Side Chains at the Guanylate Kinase Surface

What does this site ask of a binder? The target is guanylate kinase, an enzyme that passes phosphate from ATP to GMP. The site mixes several kinds of chemistry. The loop S15 to G18 is small and polar, the arginines R42, R45, R140 and R151 are positive, E28, E48, E53 and D103 are negative, and L27, P31 and F35 offer greasy surface. A binder has to match charge with charge and still bury some hydrophobic area.

The binder is a 63-residue minibinder whose first two helices and the loop between them meet the target. Everything here, structures and outcomes alike, is computed, not measured in a laboratory. Each variant is compared with the parent, meaning the best design so far.

Target sequence: MQTVSGKVLIFSAPSGSGKSTIIGRLLERFPQLEFSISATSRAPRGTEADGREYYFLSNDDFKARAAAGEFVEWEEVYAGTCYGTLRSELKRIWDKGHVIVFDVDVKGGVNLKRIFGAQALSVFVMPPSVDELQRRLEGRGTDSPETIARRVAKAEQELAFAPQFDRVVVNDCLATAVAEAERITEAFIG
Starting binder sequence: NLEEKIKSFISLFERFLQYLRSLEAKINDGDFEDENPEDVIGTIAHFIKALYPKYIDIIKELQ

In silico complex, binder last:
Amino acid sequence: MQTVSGKVLIFSAPSGSGKSTIIGRLLERFPQLEFSISATSRAPRGTEADGREYYFLSNDDFKARAAAGEFVEWEEVYAGTCYGTLRSELKRIWDKGHVIVFDVDVKGGVNLKRIFGAQALSVFVMPPSVDELQRRLEGRGTDSPETIARRVAKAEQELAFAPQFDRVVVNDCLATAVAEAERITEAFIG
Amino acid sequence: NLEEKIKSFISLFERFLQYLRSLEAKINDGDFEDENPEDVIGTIAHFIKALYPKYIDIIKELQ
Repeated sequence: MQTVSGKVLIFSAPSGSGKSTIIGRLLERFPQLEFSISATSRAPRGTEADGREYYFLSNDDFKARAAAGEFVEWEEVYAGTCYGTLRSELKRIWDKGHVIVFDVDVKGGVNLKRIFGAQALSVFVMPPSVDELQRRLEGRGTDSPETIARRVAKAEQELAFAPQFDRVVVNDCLATAVAEAERITEAFIG
Repeated sequence: NLEEKIKSFISLFERFLQYLRSLEAKINDGDFEDENPEDVIGTIAHFIKALYPKYIDIIKELQ
């Protein structure tokens, strides 16, 4: 990470927090933000294309590149199904003068912050409360009470990760959450 | 100058596509439940609204 002084923004959120929408608003505001394209050993789905949603590698090629040190980080999440971030992806984005955006789960966010240190700002996006999350899920009327309970419990577990992030953005009102995220982002990227 | 206005439009359009592709990935992975549909609709509208002045800038350069 020494050839170009690059910056990284990391976003993680528990279920139901609206993380991607906040990132979308930041993408509109800040032209230098660019998503990292992950590598995966799973096959493309639907209309997915190599170099667009993911870099699609065979499992053998993925493992060979991992052994060769080509990944910043990687994980086998199921037998034969891996995800990771290629070091070449950092170079691709940083050579443009862009700031890398990671949209990852809470454990991935903690790990990426550890890897990047001061080059990274990690942001945890959360609902104003678990009760609000539950009310929103019930209001949709599409999930069973059992499914809602499971999602709420998962969100409670993920909330425990908030103290390990540099900043917390509460998404109660989208406009307010976006304004906060914009302020944090502008201060970090300059 | 025309080139700069076109590049500005392309830059914003590419960022809009990045947002849309992030949503598609969540749908494909079964994670779209993390998003509030009304906020998604509003954000798509936000991008379209931001693209319109850039389209006007291009039209002005062609006149």

Start with L23I and D39E together. In the parent, L23 on helix 1 only grazes the target's S20, while D39 on helix 2 rests against L174. Where does this variant stand relative to the parent in predicted binding?

Level with it, so the parent stays. I23 has no steady contact, and E39 now sits against G18 of the target. Both changes are conservative, greasy for greasy and acid for acid, which may be why little moves.

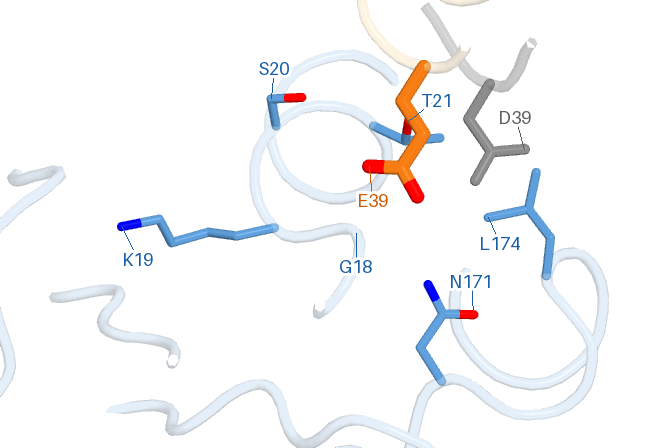
Close-up of D39E, with the old side chain gray, the new one orange and target residues including G18, S20 and L174 blue. Each close-up shows one of several predicted models, with close polar atoms joined by dashes; the text counts only contacts that most of the models share.

What about a larger side chain at the same spot, L23F, where leucine only brushes S20? Is it harmful or helpful?

Neither, by prediction, and the parent stays. F23 does settle against S20, and the binder's K26 gains a hydrogen bond to that serine. A small polar residue probably offers little to a greasy ring.

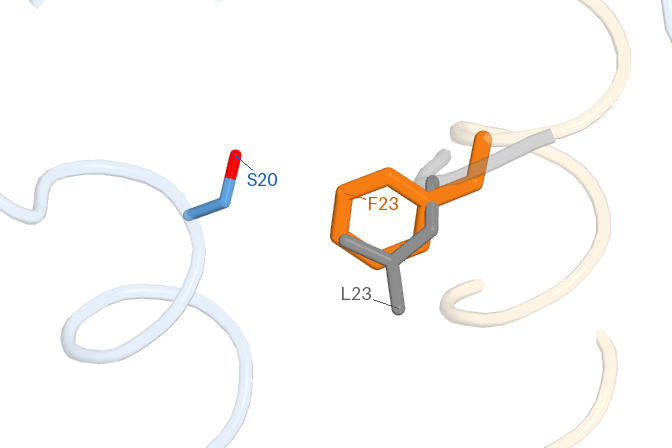
Close-up of L23F beside the target's S20.

Now helix 2, with F47L and A50G. F47 lies against the target's G24, L27 and E28, and A50 touches E28. Do these changes make a weaker binder?

Yes, much weaker, according to the prediction, and the parent is kept. The model finds no reliable placement for this variant, so no new contacts can be read. Both changes trim side chains that touch the target, and lost packing is a plausible cause, but the two are not separated.

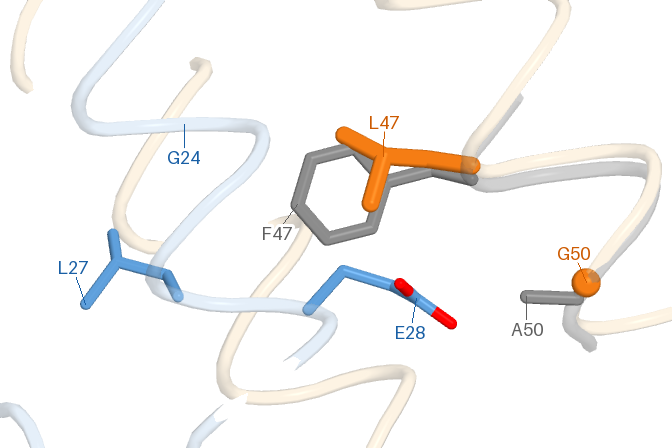
Close-up of F47L and A50G near the target's G24, L27 and E28.

Three changes come next on helix 2: G42Y, H46Y and F47N. G42 barely meets the target's R25, H46 packs against R25 and E28 and hydrogen-bonds to E28, and F47 covers G24, L27 and E28. Are they harmful or helpful to the complex?

Harmful, and by a large predicted margin, so the parent stands. Again the modelled pose is too uncertain to show what the new residues do. Putting polar asparagine where an aromatic ring covered L27 may contribute, though any of the three could matter.

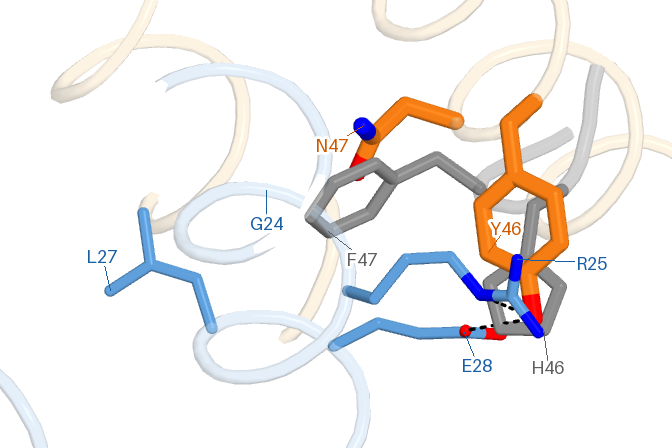
Close-up of H46Y and F47N with the target's G24, R25, L27 and E28.

Back on helix 1, consider I10L with R21F. I10 has no steady contact, while R21 packs against the target's R52, positive beside positive. Is the variant predicted to be a stronger binder than the parent, or a weaker one?

A stronger one, and it becomes the new parent. L10 still touches nothing steadily, but F21 packs on R52 and E53, and the binder's A25 now reaches E53 and Y54. Removing a like-charge clash probably helps, although the pair was not tested apart.

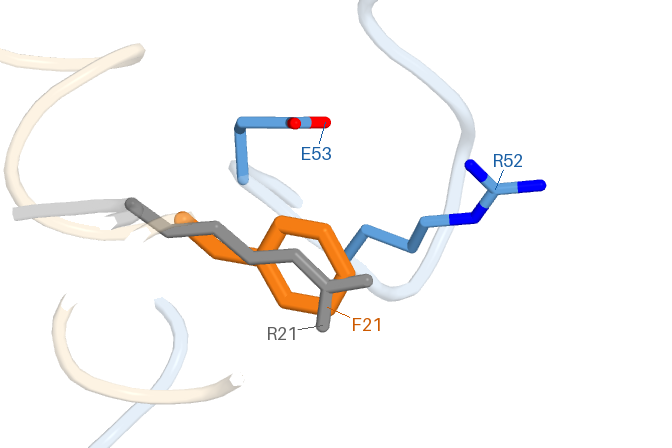
Close-up of R21F against the target's R52 and E53.

Next come D34S and H46A. D34, in the loop between the helices, hydrogen-bonds to the target's S15 and forms a salt bridge with R151; H46 packs on R25 and E28 and hydrogen-bonds to E28. Where does this variant stand?

Behind the parent in predicted binding, which therefore remains. S34 still rests against S15, and A46 hardly meets E28. Serine carries no charge to pair with R151, and alanine cannot hydrogen-bond through its side chain, so either loss could count.

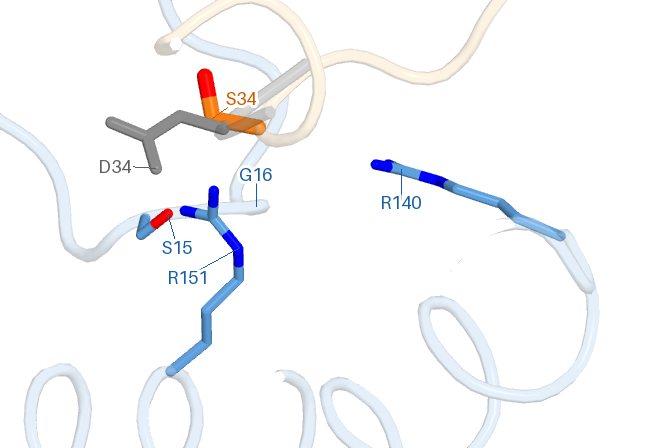
Close-up of D34S with the target's S15, G16, R140 and R151.

Is E33F harmful or helpful? E33 is also in the loop. Its backbone hydrogen-bonds to the target's R140, and its side chain makes a salt bridge with R151 but lies near the like-charged D143.

Neither, the prediction suggests, so the parent does not change. F33 keeps the backbone bond and packs on R151. Losing an attraction and a repulsion together may roughly cancel out.

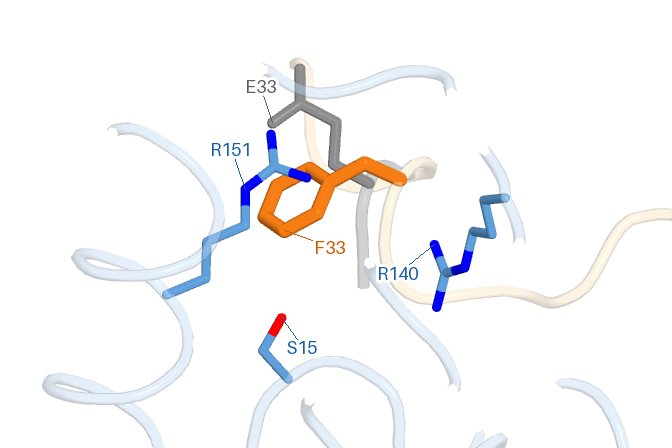
Close-up of E33F with the target's S15, R140 and R151.

On helix 1, S22 packs lightly on the target's F35. Does S22Y make this a weaker binder?

No, a stronger one by prediction, and it is the new parent. Y22 packs on S20, F35 and D103 and hydrogen-bonds to D103. This change was made alone, so the gain belongs to it; a tyrosine can offer both an aromatic face to F35 and a polar group to the aspartate.

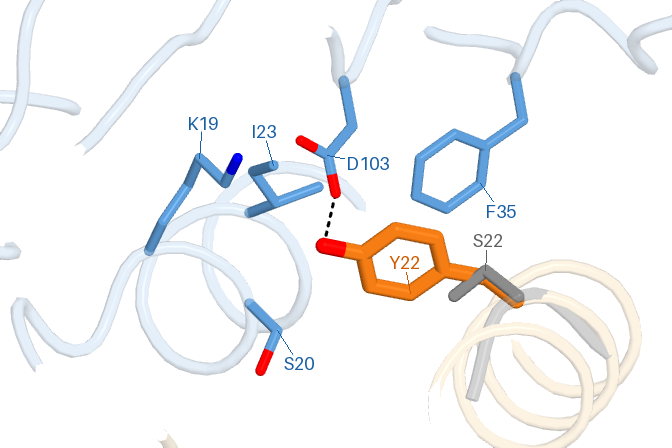
Close-up of S22Y among the target's K19, S20, I23, F35 and D103.

Take that new parent and make Y22I, N28Q and E33S. Y22 has the contacts just described. N28 packs on the target's R45 and E48, hydrogen-bonding to E48, and E33 pairs with R151 while sitting near D143. Is the set harmful or helpful to the complex?

Helpful, as modelled, and it becomes the parent. I22 keeps only F35, Q28 still packs on R45 and E48, and S33 hydrogen-bonds to R151. The link to D103 is evidently dispensable in this combination, but which change brings the gain is unknown.

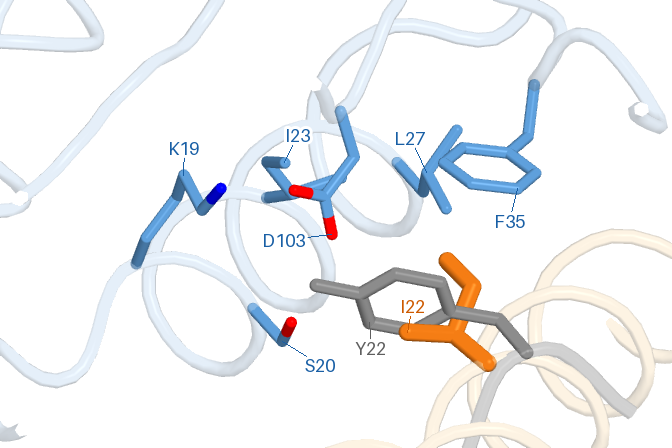
Close-up of Y22I with target residues including S20, F35 and D103.

Now Q28E, N36Q and H46W. The binder's Q28 packs on the target's R45 and E48, N36 barely meets R140, and H46 packs on R25 and E28 with a hydrogen bond to E28. Is this variant stronger or weaker?

Far weaker, the prediction says, and the parent holds. The new glutamate keeps its predecessor's contacts, Q36 reaches R136, and W46 touches only R25. Losing histidine's bond to the target's E28 may hurt, as may a negative charge placed near E48; the changes cannot be told apart.

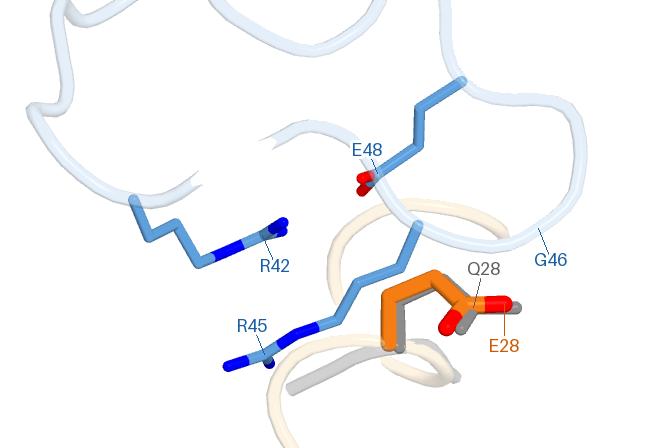
Close-up of Q28E near the target's R42, R45, G46 and E48.

Then R15Y, Q18L and S33N. R15 hydrogen-bonds to the target's backbone at L27 and E28 and packs on L27 and P31. Q18 bonds to the backbone of F35, and S33 bonds to R151. Where does this variant stand?

Far behind the parent in predicted binding, so nothing is carried forward. No trustworthy pose emerges to show new contacts. Leucine's side chain cannot replace glutamine's hydrogen bond, which may be part of the loss.

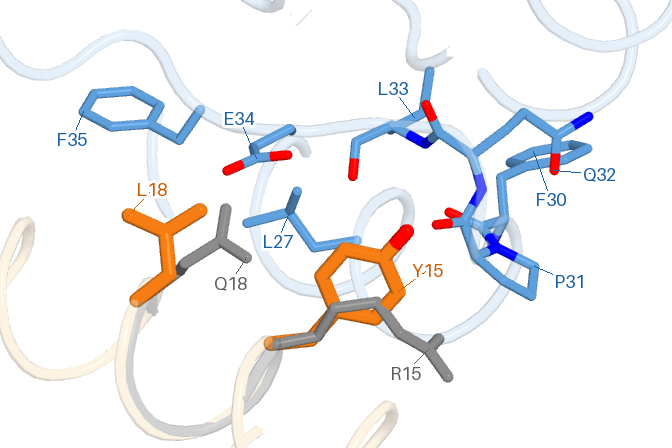
Close-up of R15Y and Q18L, the variant laid onto the earlier design's pose, near target residues including L27, P31 and F35.

Are F21Y and F47K harmful or helpful? F21 packs on the target's R52 and E53, and F47 on G24 and E28.

Harmful, with a large predicted drop, and the parent remains. The placement is again unreliable. Lysine gives up an aromatic surface at position 47, a likely part of the problem, but F21Y was never tried alone.

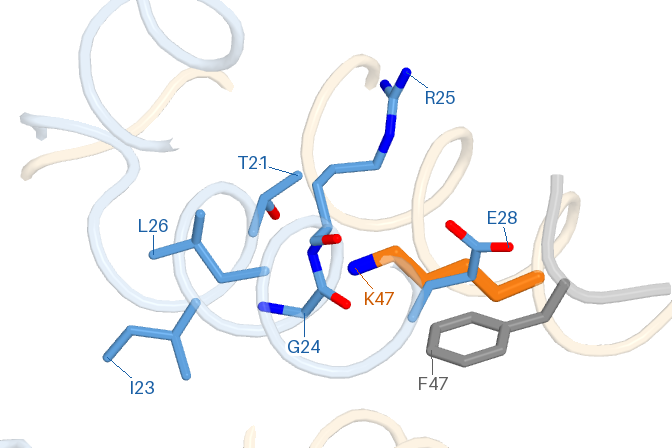
Close-up of F47K, the variant laid onto the earlier design's pose, near target residues including G24, R25 and E28.

E24 on helix 1 hydrogen-bonds to the target's T47, both side chain and backbone, and packs on E53. Does E24N weaken the binder?

No, predicted binding is essentially unchanged, and the parent stays. N24 bonds to T47 and E53, while Y19 loses its contacts with T21 and K26 its packing on S20. Asparagine is also polar, so the new bond may offset those losses.

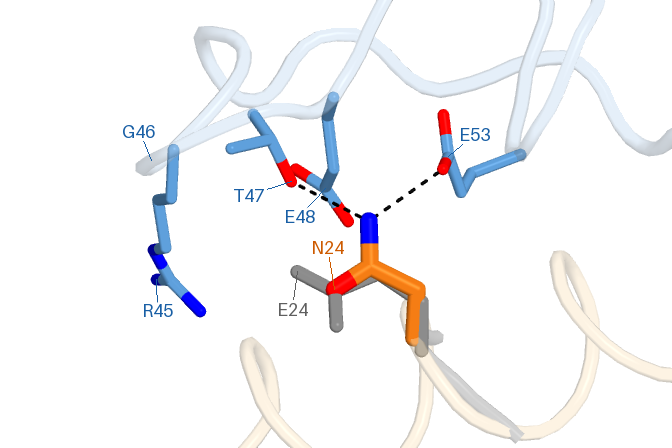
Close-up of E24N with the target's R45, G46, T47, E48 and E53.

Are L12V and R15I harmful or helpful to the complex? L12 packs on the target's E28, and R15 holds the backbone of L27 and E28 while packing on L27 and P31.

Harmful, and severely so by prediction; the parent is kept. V12 barely reaches E28, and I15 packs on L27 and E28 without a hydrogen bond. Isoleucine's side chain cannot form one, a probable cost, though L12V may add to it.

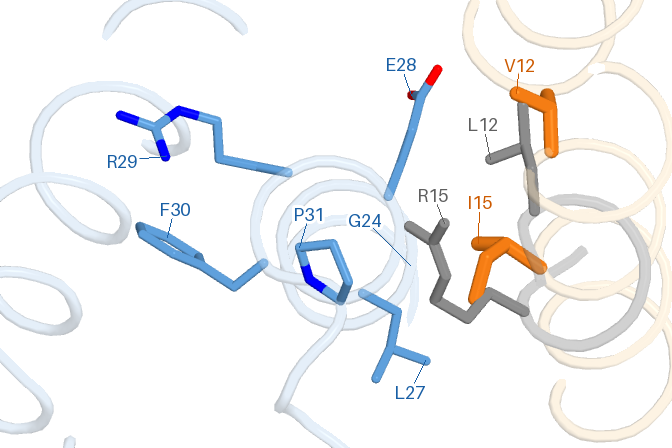
Close-up of R15I and L12V with target residues including L27, E28 and P31.

K26 packs on the target's S20. Is the K26N variant stronger or weaker?

Much weaker, as predicted, so the parent holds. N26 actually gains a hydrogen bond to S20, but F21 loses R52 and E24 loses T47. This change stands alone, so the drop is its own, yet the contacts do not fully explain its size.

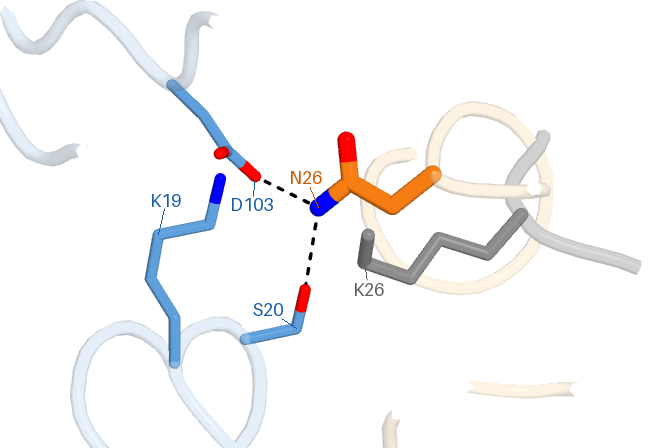
Close-up of K26N with the target's K19, S20 and D103.

Next, R15N, E24Q and D34N. R15 holds the backbone of the target's L27 and E28, E24 bonds to T47, and D34 bonds to S15 and the backbone of G16. Where does the variant stand?

Well behind the parent, in the model's estimate, and it is not adopted. The binder shifts on the target. N15 bonds to the backbone of L33 instead, Q24 keeps T47, and N34 reaches S15 only through its own backbone. Asparagine is shorter than arginine and uncharged, which may loosen that grip, but the three are not separated.

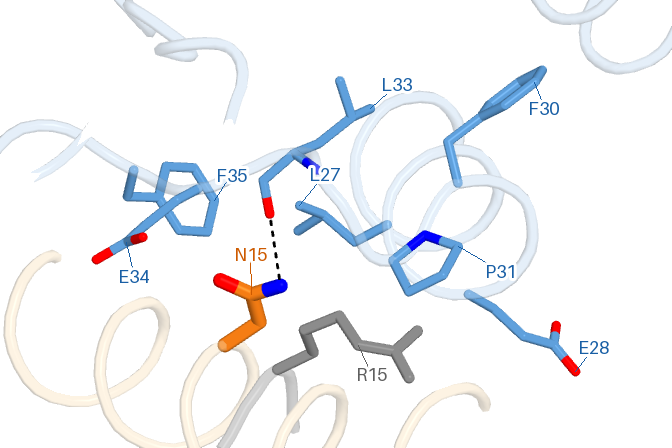
Close-up of R15N with target residues including L27, E28, P31 and L33.

Finally, are D34N and P37A harmful or helpful? D34 makes the S15 and G16 bonds just described, and P37, at the start of helix 2, packs on the target's R140.

Harmful, by a wide predicted margin, and the parent is unchanged. N34 barely touches S15 and R140, and A37 has no steady contact. K26 gains a salt bridge with D103, but that does not rescue the variant. Losing the aspartate's charge is a plausible factor, with P37A a possible partner.

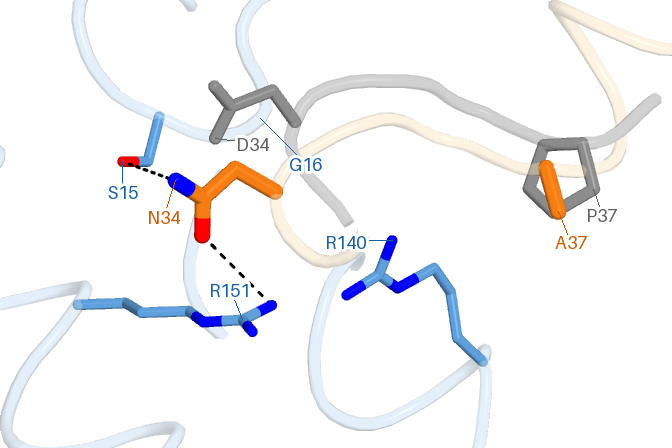
Close-up of D34N and P37A with the target's S15, G16, R140 and R151.

Which design ends up best? It is the one that arose with Y22I, N28Q and E33S, which also carries I10L and R21F. It is predicted to bind far better than the start.

Final binder sequence: NLEEKIKSFLSLFERFLQYLFILEAKIQDGDFSDENPEDVIGTIAHFIKALYPKYIDIIKELQ

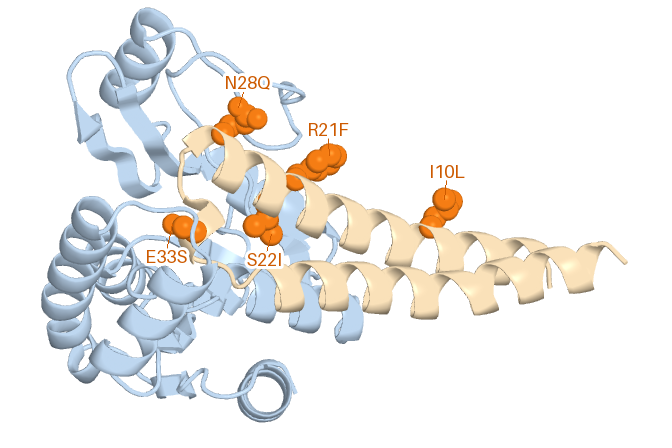
The whole final complex, target pale blue and binder pale orange, with the side chains that differ from the start as orange spheres.

So what does this target want from a binder? The predictions favor an aromatic phenylalanine at position 47, against G24 and E28: leucine, asparagine and lysine all appear in variants that fall far behind, though always with other changes. They favor arginine at 15, which holds the target's backbone at L27 and E28, over tyrosine, isoleucine or asparagine, with the same caution. In the loop, aspartate at 34 suits S15 and G16 better than serine or asparagine seem to, and histidine at 46 looks worth keeping for its bond to E28. K26 has the clearest support, since replacing it alone is costly.

Position 21 seems to prefer a phenylalanine to an arginine facing R52. Position 22 gains from tyrosine over serine, and isoleucine also serves within a successful combination, so covering F35 appears useful there. Positions 23, 24 and 33 look more forgiving, as L23F, E24N and E33F each leave the prediction about level. What to avoid, then, is like charge against like, polar or shrunken replacements at F47, and side chains at 15 or 34 that give up their hydrogen bonds to the target.